Reshaping a minibinder against an ASCH domain-containing protein

The target is an ASCH domain-containing protein from Chryseobacterium: MSILTLQIKKEHLDNILSGKKKEEFREIRPNTSKKYIEYFDPGDGEGEDVRPKDYKKIQFFNGYTKDRPEIVIEIKAAEIEYIIDKEGNFVEYEENGQTFLTAQMVYSLGKIISKKNI

The starting binder has 94 residues: QPNFPFFPRLRYRLGAKEYRRRVAEELRSSGDSDDERAEEEAIALLALEALPQLAPRGRSVRVRVVDDDGTDFVVTAGNDDDDEYFRFRRERRQ

A model of the two together, with the target as the first chain:
């Protein structure tokens, strides 16, 4: 089963543990996109499309020490979220001579499966 | 490598009237006052123009309308076994 491994700040980890935090947000940039999204052929003759990688769980670590706090949590849903300004325009940026839409991954968090060093 | 997610291909078949109807229905269920409903309707209509360009085939697309006032409006559109749907949600100031 596929697991996404992420670092998280203590405040946000505590909010997951208390149930306050229901969604995890991660910016999608050209250099991080391969971690979160994949291309596929829907088979409709229109070429490739994009979708979230099919992770089933997130492993969160707080820090880099040997005894670092860790949880594993189910992913209920994974969605790509695009940003629109109040004028109705997509928020865009330039990188490497190309224009990108501002987007983030949204993981809807499910049941906590395991806890270590909590 | 392709520079996604900038170029999602859009497949969205609802007409403008059905969009407006679904926006109005979601706002009736969520609004607390006439002023809040009017603001939410204006924001949702801005998102309406964007959604037809983003909805990828076979799954939902999610759009966040951001405002300087710290209120976001999240609009989700997608397909579920050939049934198109909308959802609208206001996220409160932080």

The site centres on an exposed target strand, where acidic Glu79 and Glu81 lead into hydrophobic Tyr82, Ile83 and Ile84, followed by a loop bearing Lys86 and Phe90. The binder pairs its first strand with this edge and rests its second helix alongside. All structures and binding effects described here come from a prediction model, not from experiments.

Each design adds mutations to the baseline, the best binder so far. Mutations always refer to binder residues.

The first design is L46N+P56R. Leu46, in the second helix, lies against the target's Lys86, Glu87 and Gly88, while Pro56, in the following loop, grazes its Asp49. The pair is expected to enhance affinity and becomes the baseline. Asn46 hydrogen-bonds to the backbone of target Lys86, and Arg56 forms salt bridges with target Asp44 and Asp49, plus hydrogen bonds to the nearby backbone. Both polar side chains seem to suit their surroundings, so either could be responsible.

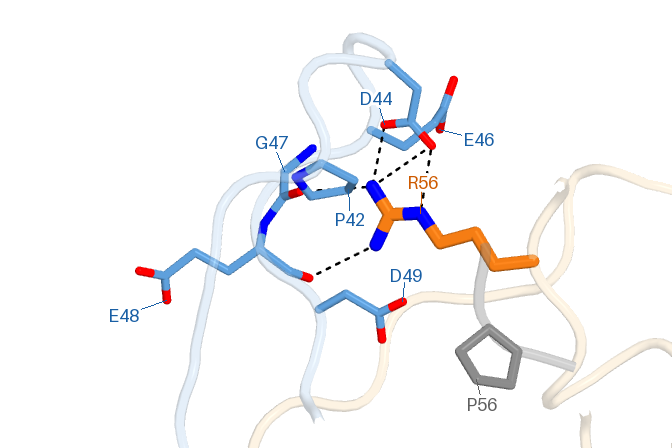
P56R beside target Asp44, Gly47, Glu48 and Asp49, with the old side chain gray, the new one orange and target residues blue. The close-ups each come from a single predicted structure, whose polar contacts are dashed; the discussion ignores those that don't recur across predictions.

Next comes R57P+R59L+S60P+T76E. In the binder's loop, Arg57 has no lasting partner and Arg59 pairs with target Asp49; Ser60 and the second strand's Thr76 brush target Glu79. By the model, this design is more likely to bind, and all four mutations stay. Leu59 settles against the target's Phe40, Pro42 and Asp49. That hydrophobic packing may outweigh both the lost salt bridge and the placement of Glu76 near the similarly charged target Glu79.

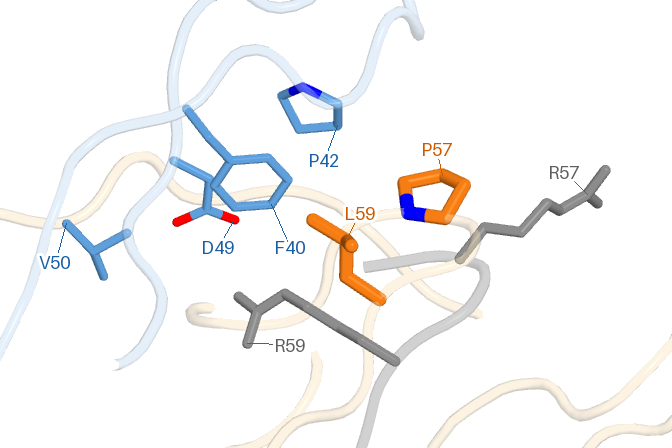
R59L and R57P with target Phe40, Pro42, Asp49 and Val50.

P5T+D32V changes two loop residues: Pro5 touches the target's Ser33 and Ile37, and Asp32 is off the interface. Predicted affinity rises, making this the baseline. Neither new residue holds on to the target, so the contacts leave the gain unexplained.

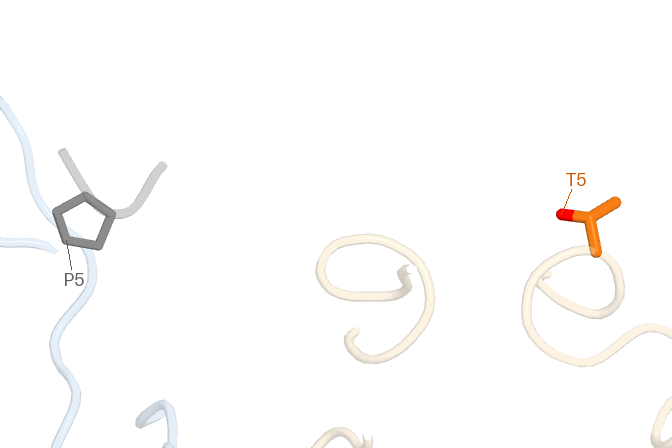
P5T, with the earlier binder superimposed on the new pose.

N46G+V63K replaces Asn46, with its hydrogen bond to target Lys86, and the first strand's Val63, which rests on target Ile84. The model finds binding far less likely, and the baseline stands. No reliable bound arrangement emerges. Glycine may weaken the helix, and lysine may bring a charge into a hydrophobic spot.

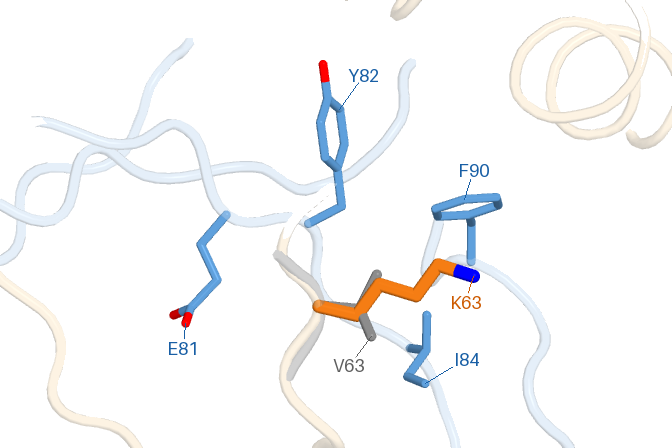
V63K near target Glu81, Tyr82, Ile84 and Phe90.

In P57M+R62A, the loop proline being replaced touches target Asp44, and the first strand's Arg62 forms salt bridges with target Glu23, Glu79 and Glu81. The mutations are expected to reduce affinity sharply and are dropped. The binder shifts, and Met57 finds no stable partner. Ala62 still pairs through its backbone but cannot reach the acidic cluster with a charge, which is the likely cost.

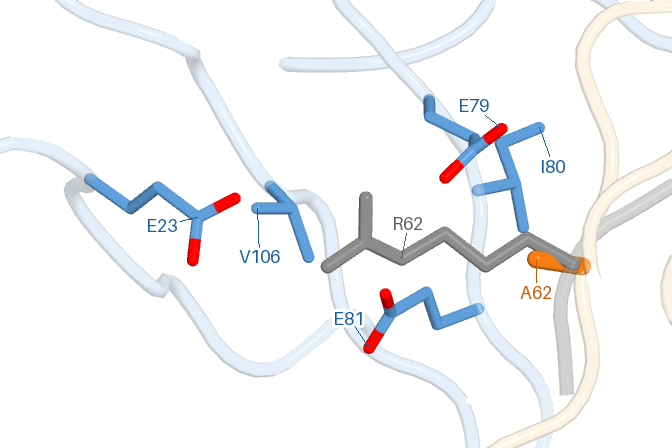
R62A among target Glu23, Glu79, Glu81 and Val106.

S30H+L54V alters Ser30, off the interface in the first helix, and Leu54, which leans from the second helix onto the target's Tyr82 and Phe90. This design is more likely to bind, by the model, and takes over as baseline. Val54 keeps both aromatic partners, and His30 stays free. The binder repositions, bringing its Ala50, Pro60 and Val61 against target Gly88, Glu79 and Tyr82 respectively, while Arg56 loses its bridge to target Asp44. The smaller valine may permit a closer fit.

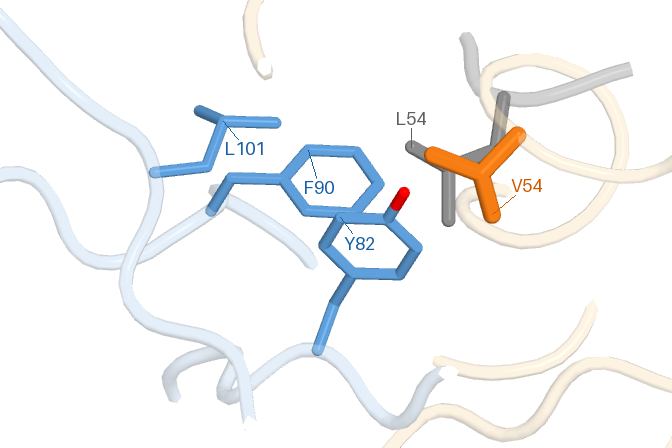
L54V with target Tyr82, Phe90 and Leu101.

F7Y+A50V involves Phe7, a loop residue without a regular partner, and the second helix's Ala50, nestled among target Ile84, Gly88 and Phe90. Expected affinity falls steeply, so neither mutation is kept. Tyr7 reaches target Leu101, and Val50 retains alanine's neighbours. The contacts offer no clear cause, though a branched side chain may be awkward in so snug a helical position.

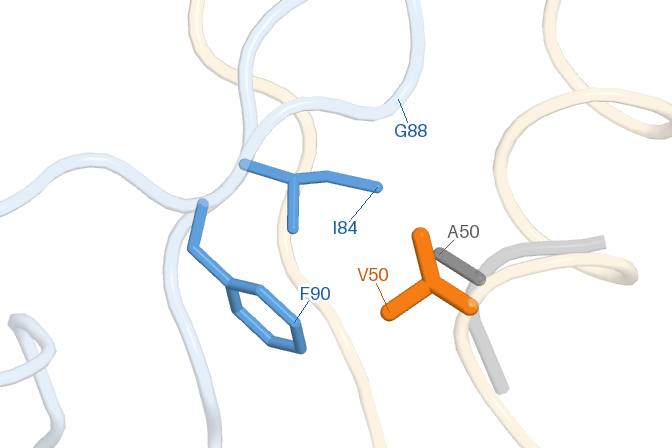
A50V beside target Ile84, Gly88 and Phe90.

D80E+F86I changes residues in the binder's second and third strands, neither engaged with the target. The pair is expected to enhance affinity and joins the baseline. The new side chains also remain off the interface, so any benefit may come through the binder's own fold.

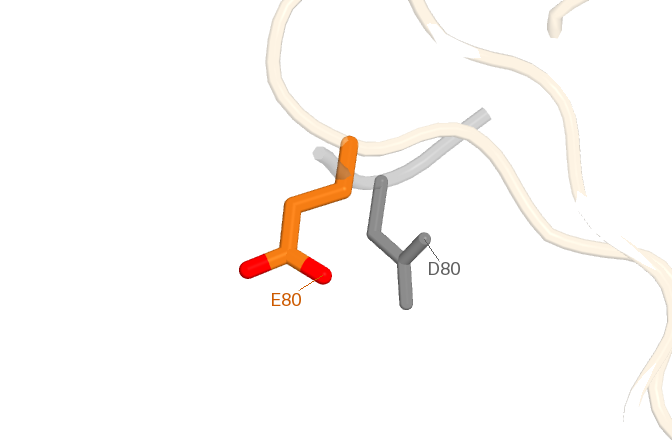
D80E, with no target residue close enough to show.

R37V+L48A swaps two second-helix residues that make no sustained contact with the target. By the model, the result is much less likely to bind, and it is set aside. Neither replacement engages the target, but binder Ala50 loses touch with target Gly88. Altered support for the helix is one possible reason.

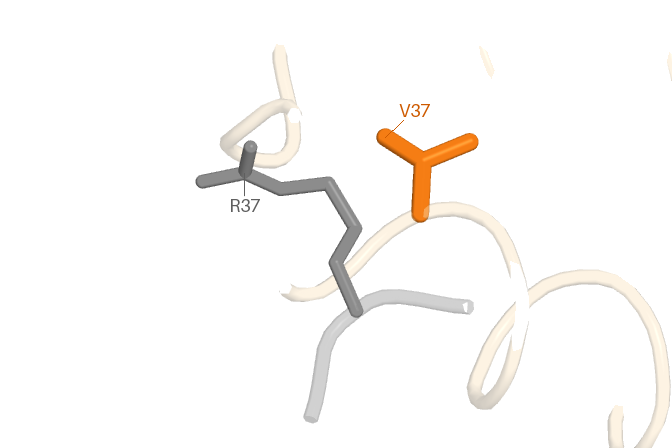
R37V, with no target residue in view.

E26G+S29R moves to the first helix, where both original residues are clear of the interface. A large drop in predicted affinity leaves the baseline unchanged. The new residues have no target partners either, yet binder Ala50 and Val65 slip from target Gly88 and Asp85. Glycine could be loosening the helix, with effects that spread to the binding face.

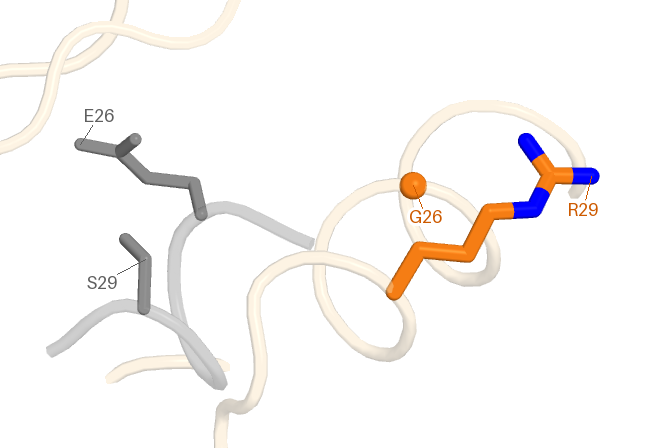
E26G and S29R, with the earlier binder overlaid on the new pose.

A50W+Q53V+R64Y+V65R spans helix and strand. Ala50 and Gln53 both touch target Phe90, Arg64 pairs with target Glu81 and lies over Ile83, and Val65 meets the target from Ile84 to Lys86. This combination is far less likely to bind, by the model, and is discarded. There is no dependable complex to inspect, but crowding by tryptophan, a lost salt bridge and an arginine near target Lys86 are all plausible costs.

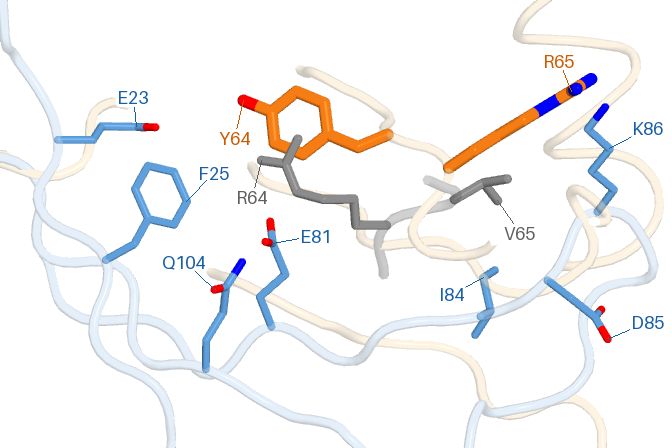
R64Y and V65R placed on the earlier pose, near target Glu81, Ile84, Asp85 and Lys86.

L10Y+R37V changes one residue in each of the first two helices, neither with a persistent target contact. It is expected to reduce affinity greatly and is not adopted. The replacements stay off the interface, while binder Glu39 loses its salt bridge to target Lys86. R37V has now appeared in two steep declines, perhaps because valine suits helices poorly, though it is never tested alone.

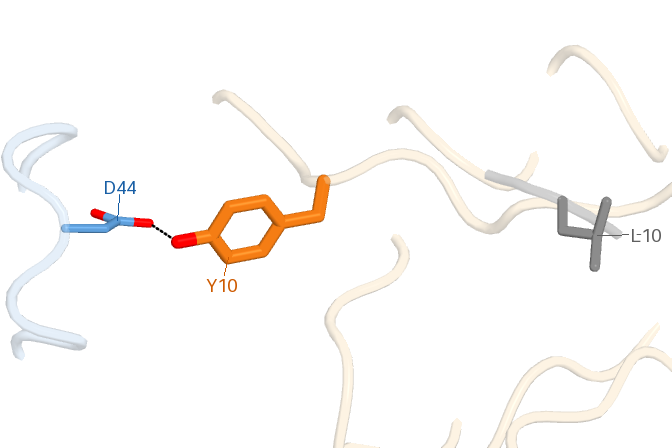
L10Y near target Asp44, with the earlier binder superimposed on the new pose.

Q1G+N46G+R56K+I86T follows. Gln1 skims target Leu101, Asn46 bonds to the backbone of target Lys86, Arg56 pairs with target Asp49, and Ile86 has no target partner. The model rates binding as less likely, so the baseline holds. Gly46 only brushes target Gly88. Lys56 touches target Asp49 and Val50 and hydrogen-bonds to Tyr82, but lacks the salt bridge. The new bond may not repay the two polar links given up.

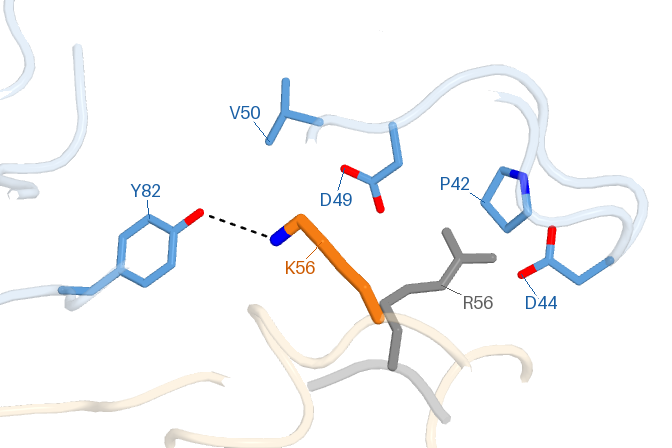
R56K with target Asp44, Asp49, Val50 and Tyr82.

A16E+G78I enlarges two small residues outside the interface, in the first helix and second strand. Computed affinity declines sharply, and both are left behind. Neither new side chain engages the target, although contacts rearrange elsewhere. The binder's own fold may lack room for them, but the interface gives no direct explanation.

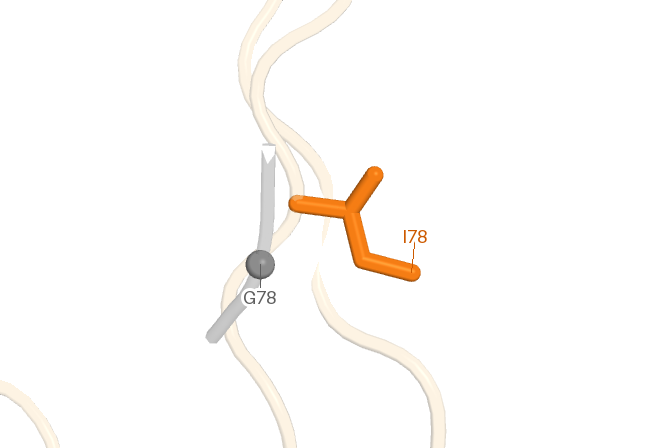
G78I, with no target residue near enough to draw.

N46A+R64K revisits Asn46, bonded to the target's Lys86 backbone, and Arg64, bridged to target Glu81. The design is much less likely to bind, by the model, and goes no further. Ala46 makes only glancing contacts. Lys64 preserves the strand pairing and still lies along target Glu81 and Ile83, but forms no salt bridge. Either missing link could matter, and keeping a charge evidently need not keep its interaction.

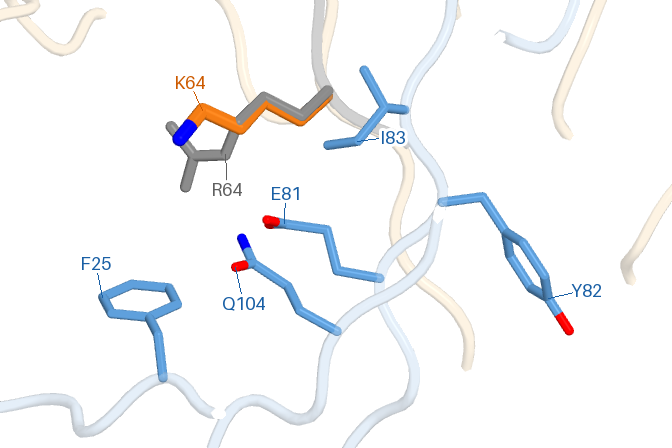
R64K beside target Phe25, Glu81, Ile83 and Gln104.

R62Y+E76K replaces Arg62, the partner of the target's glutamate cluster, and Glu76, which sits against target Glu79. The expected result is a large loss of affinity, and the baseline remains. Lys76 does form a salt bridge with target Glu79, while Tyr62 keeps its backbone bonds but none of arginine's ionic ones. Relieving the repulsion apparently cannot make up for them.

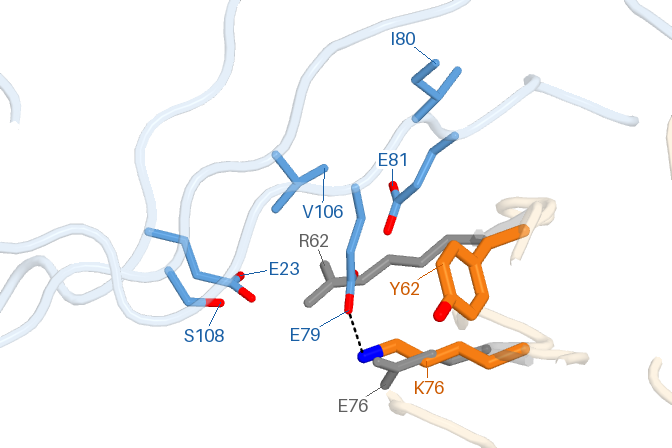
R62Y and E76K with target Glu23, Glu79, Glu81 and Val106.

Q53I+R56A+R62S+D67W changes Gln53, which touches target Phe90, and three charged residues: Arg56 pairs with target Asp49, Arg62 with the glutamate cluster, and the first strand's Asp67 with target Lys86. Binding becomes far less likely in the model, and the design is dropped. The binder cannot be placed with confidence, plausibly because salt bridges disappear all along the interface at once.

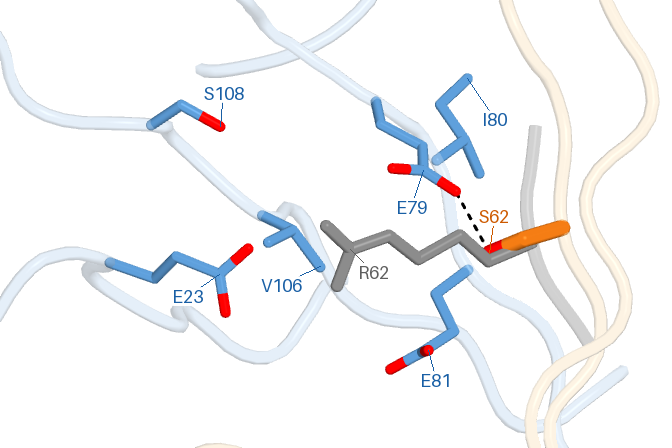
R62S near target Glu23, Glu79, Glu81 and Ser108.

I43H+V65H puts histidines at two positions that touch target Lys86, one in the second helix and one in the first strand. They are expected to reduce affinity substantially and are not retained. His65 gains a hydrogen bond to that lysine's backbone, but His43 disengages and the binder shifts, parting its Glu39 from target Lys86 and its Val54 from target Tyr82. Aliphatic side chains may cradle the lysine's hydrocarbon stem better.

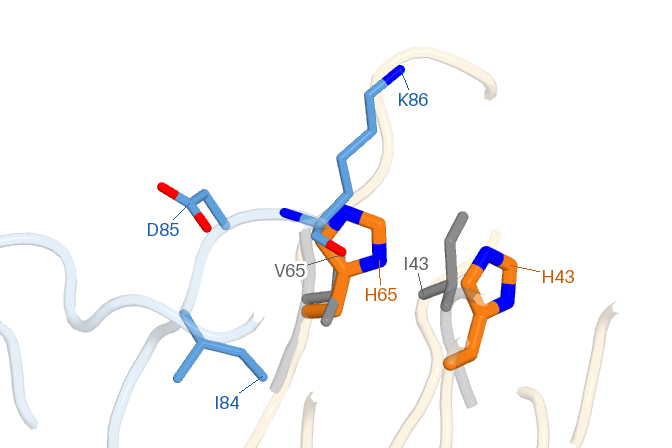
V65H and I43H with target Ile84, Asp85 and Lys86.

The best design overall is the baseline reached with D80E+F86I, which by the model is far more likely to bind than the starting binder. It carries P5T+S30H+D32V+L46N+L54V+P56R+R57P+R59L+S60P+T76E+D80E+F86I.

Its sequence is: QPNFTFFPRLRYRLGAKEYRRRVAEELRSHGVSDDERAEEEAIALNALEALPQVARPGLPVRVRVVDDDGTDFVVEAGNEDDDEYIRFRRERRQ

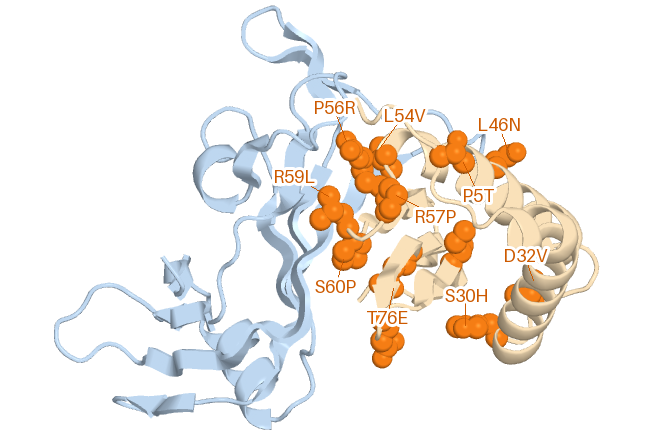
The whole final complex, with the target pale blue, the binder pale orange and side chains that differ from the start as orange spheres.

The predictions favor a binder that pairs a strand with the target's Ile80 to Ile84 edge and matches the charges around it. On the binder, that means arginine at 62 for the glutamate cluster, at 64 for target Glu81 and at 56 for target Asp49. Around target Lys86, they favor acidic residues at binder positions 39 and 67, aliphatic ones at 43 and 65, and asparagine at 46 to bond with the backbone. Compact hydrophobic residues, the binder's Ala50, Val54, Val61 and Val63, cover the target's Tyr82, Ile84 and Phe90, while binder Leu59 reaches target Phe40.

Because mutations always come in groups here, these individual preferences are inferences. The predictions argue against giving up the arginine salt bridges or the Asn46 hydrogen bond, adding bulk at binder position 50, and placing charged or polar side chains at 43, 63 or 65. They also counsel care away from the interface, where designs that put glycine or valine into a helix, or enlarge small residues, are expected to lose affinity even though the changed residues make no lasting contact with the target.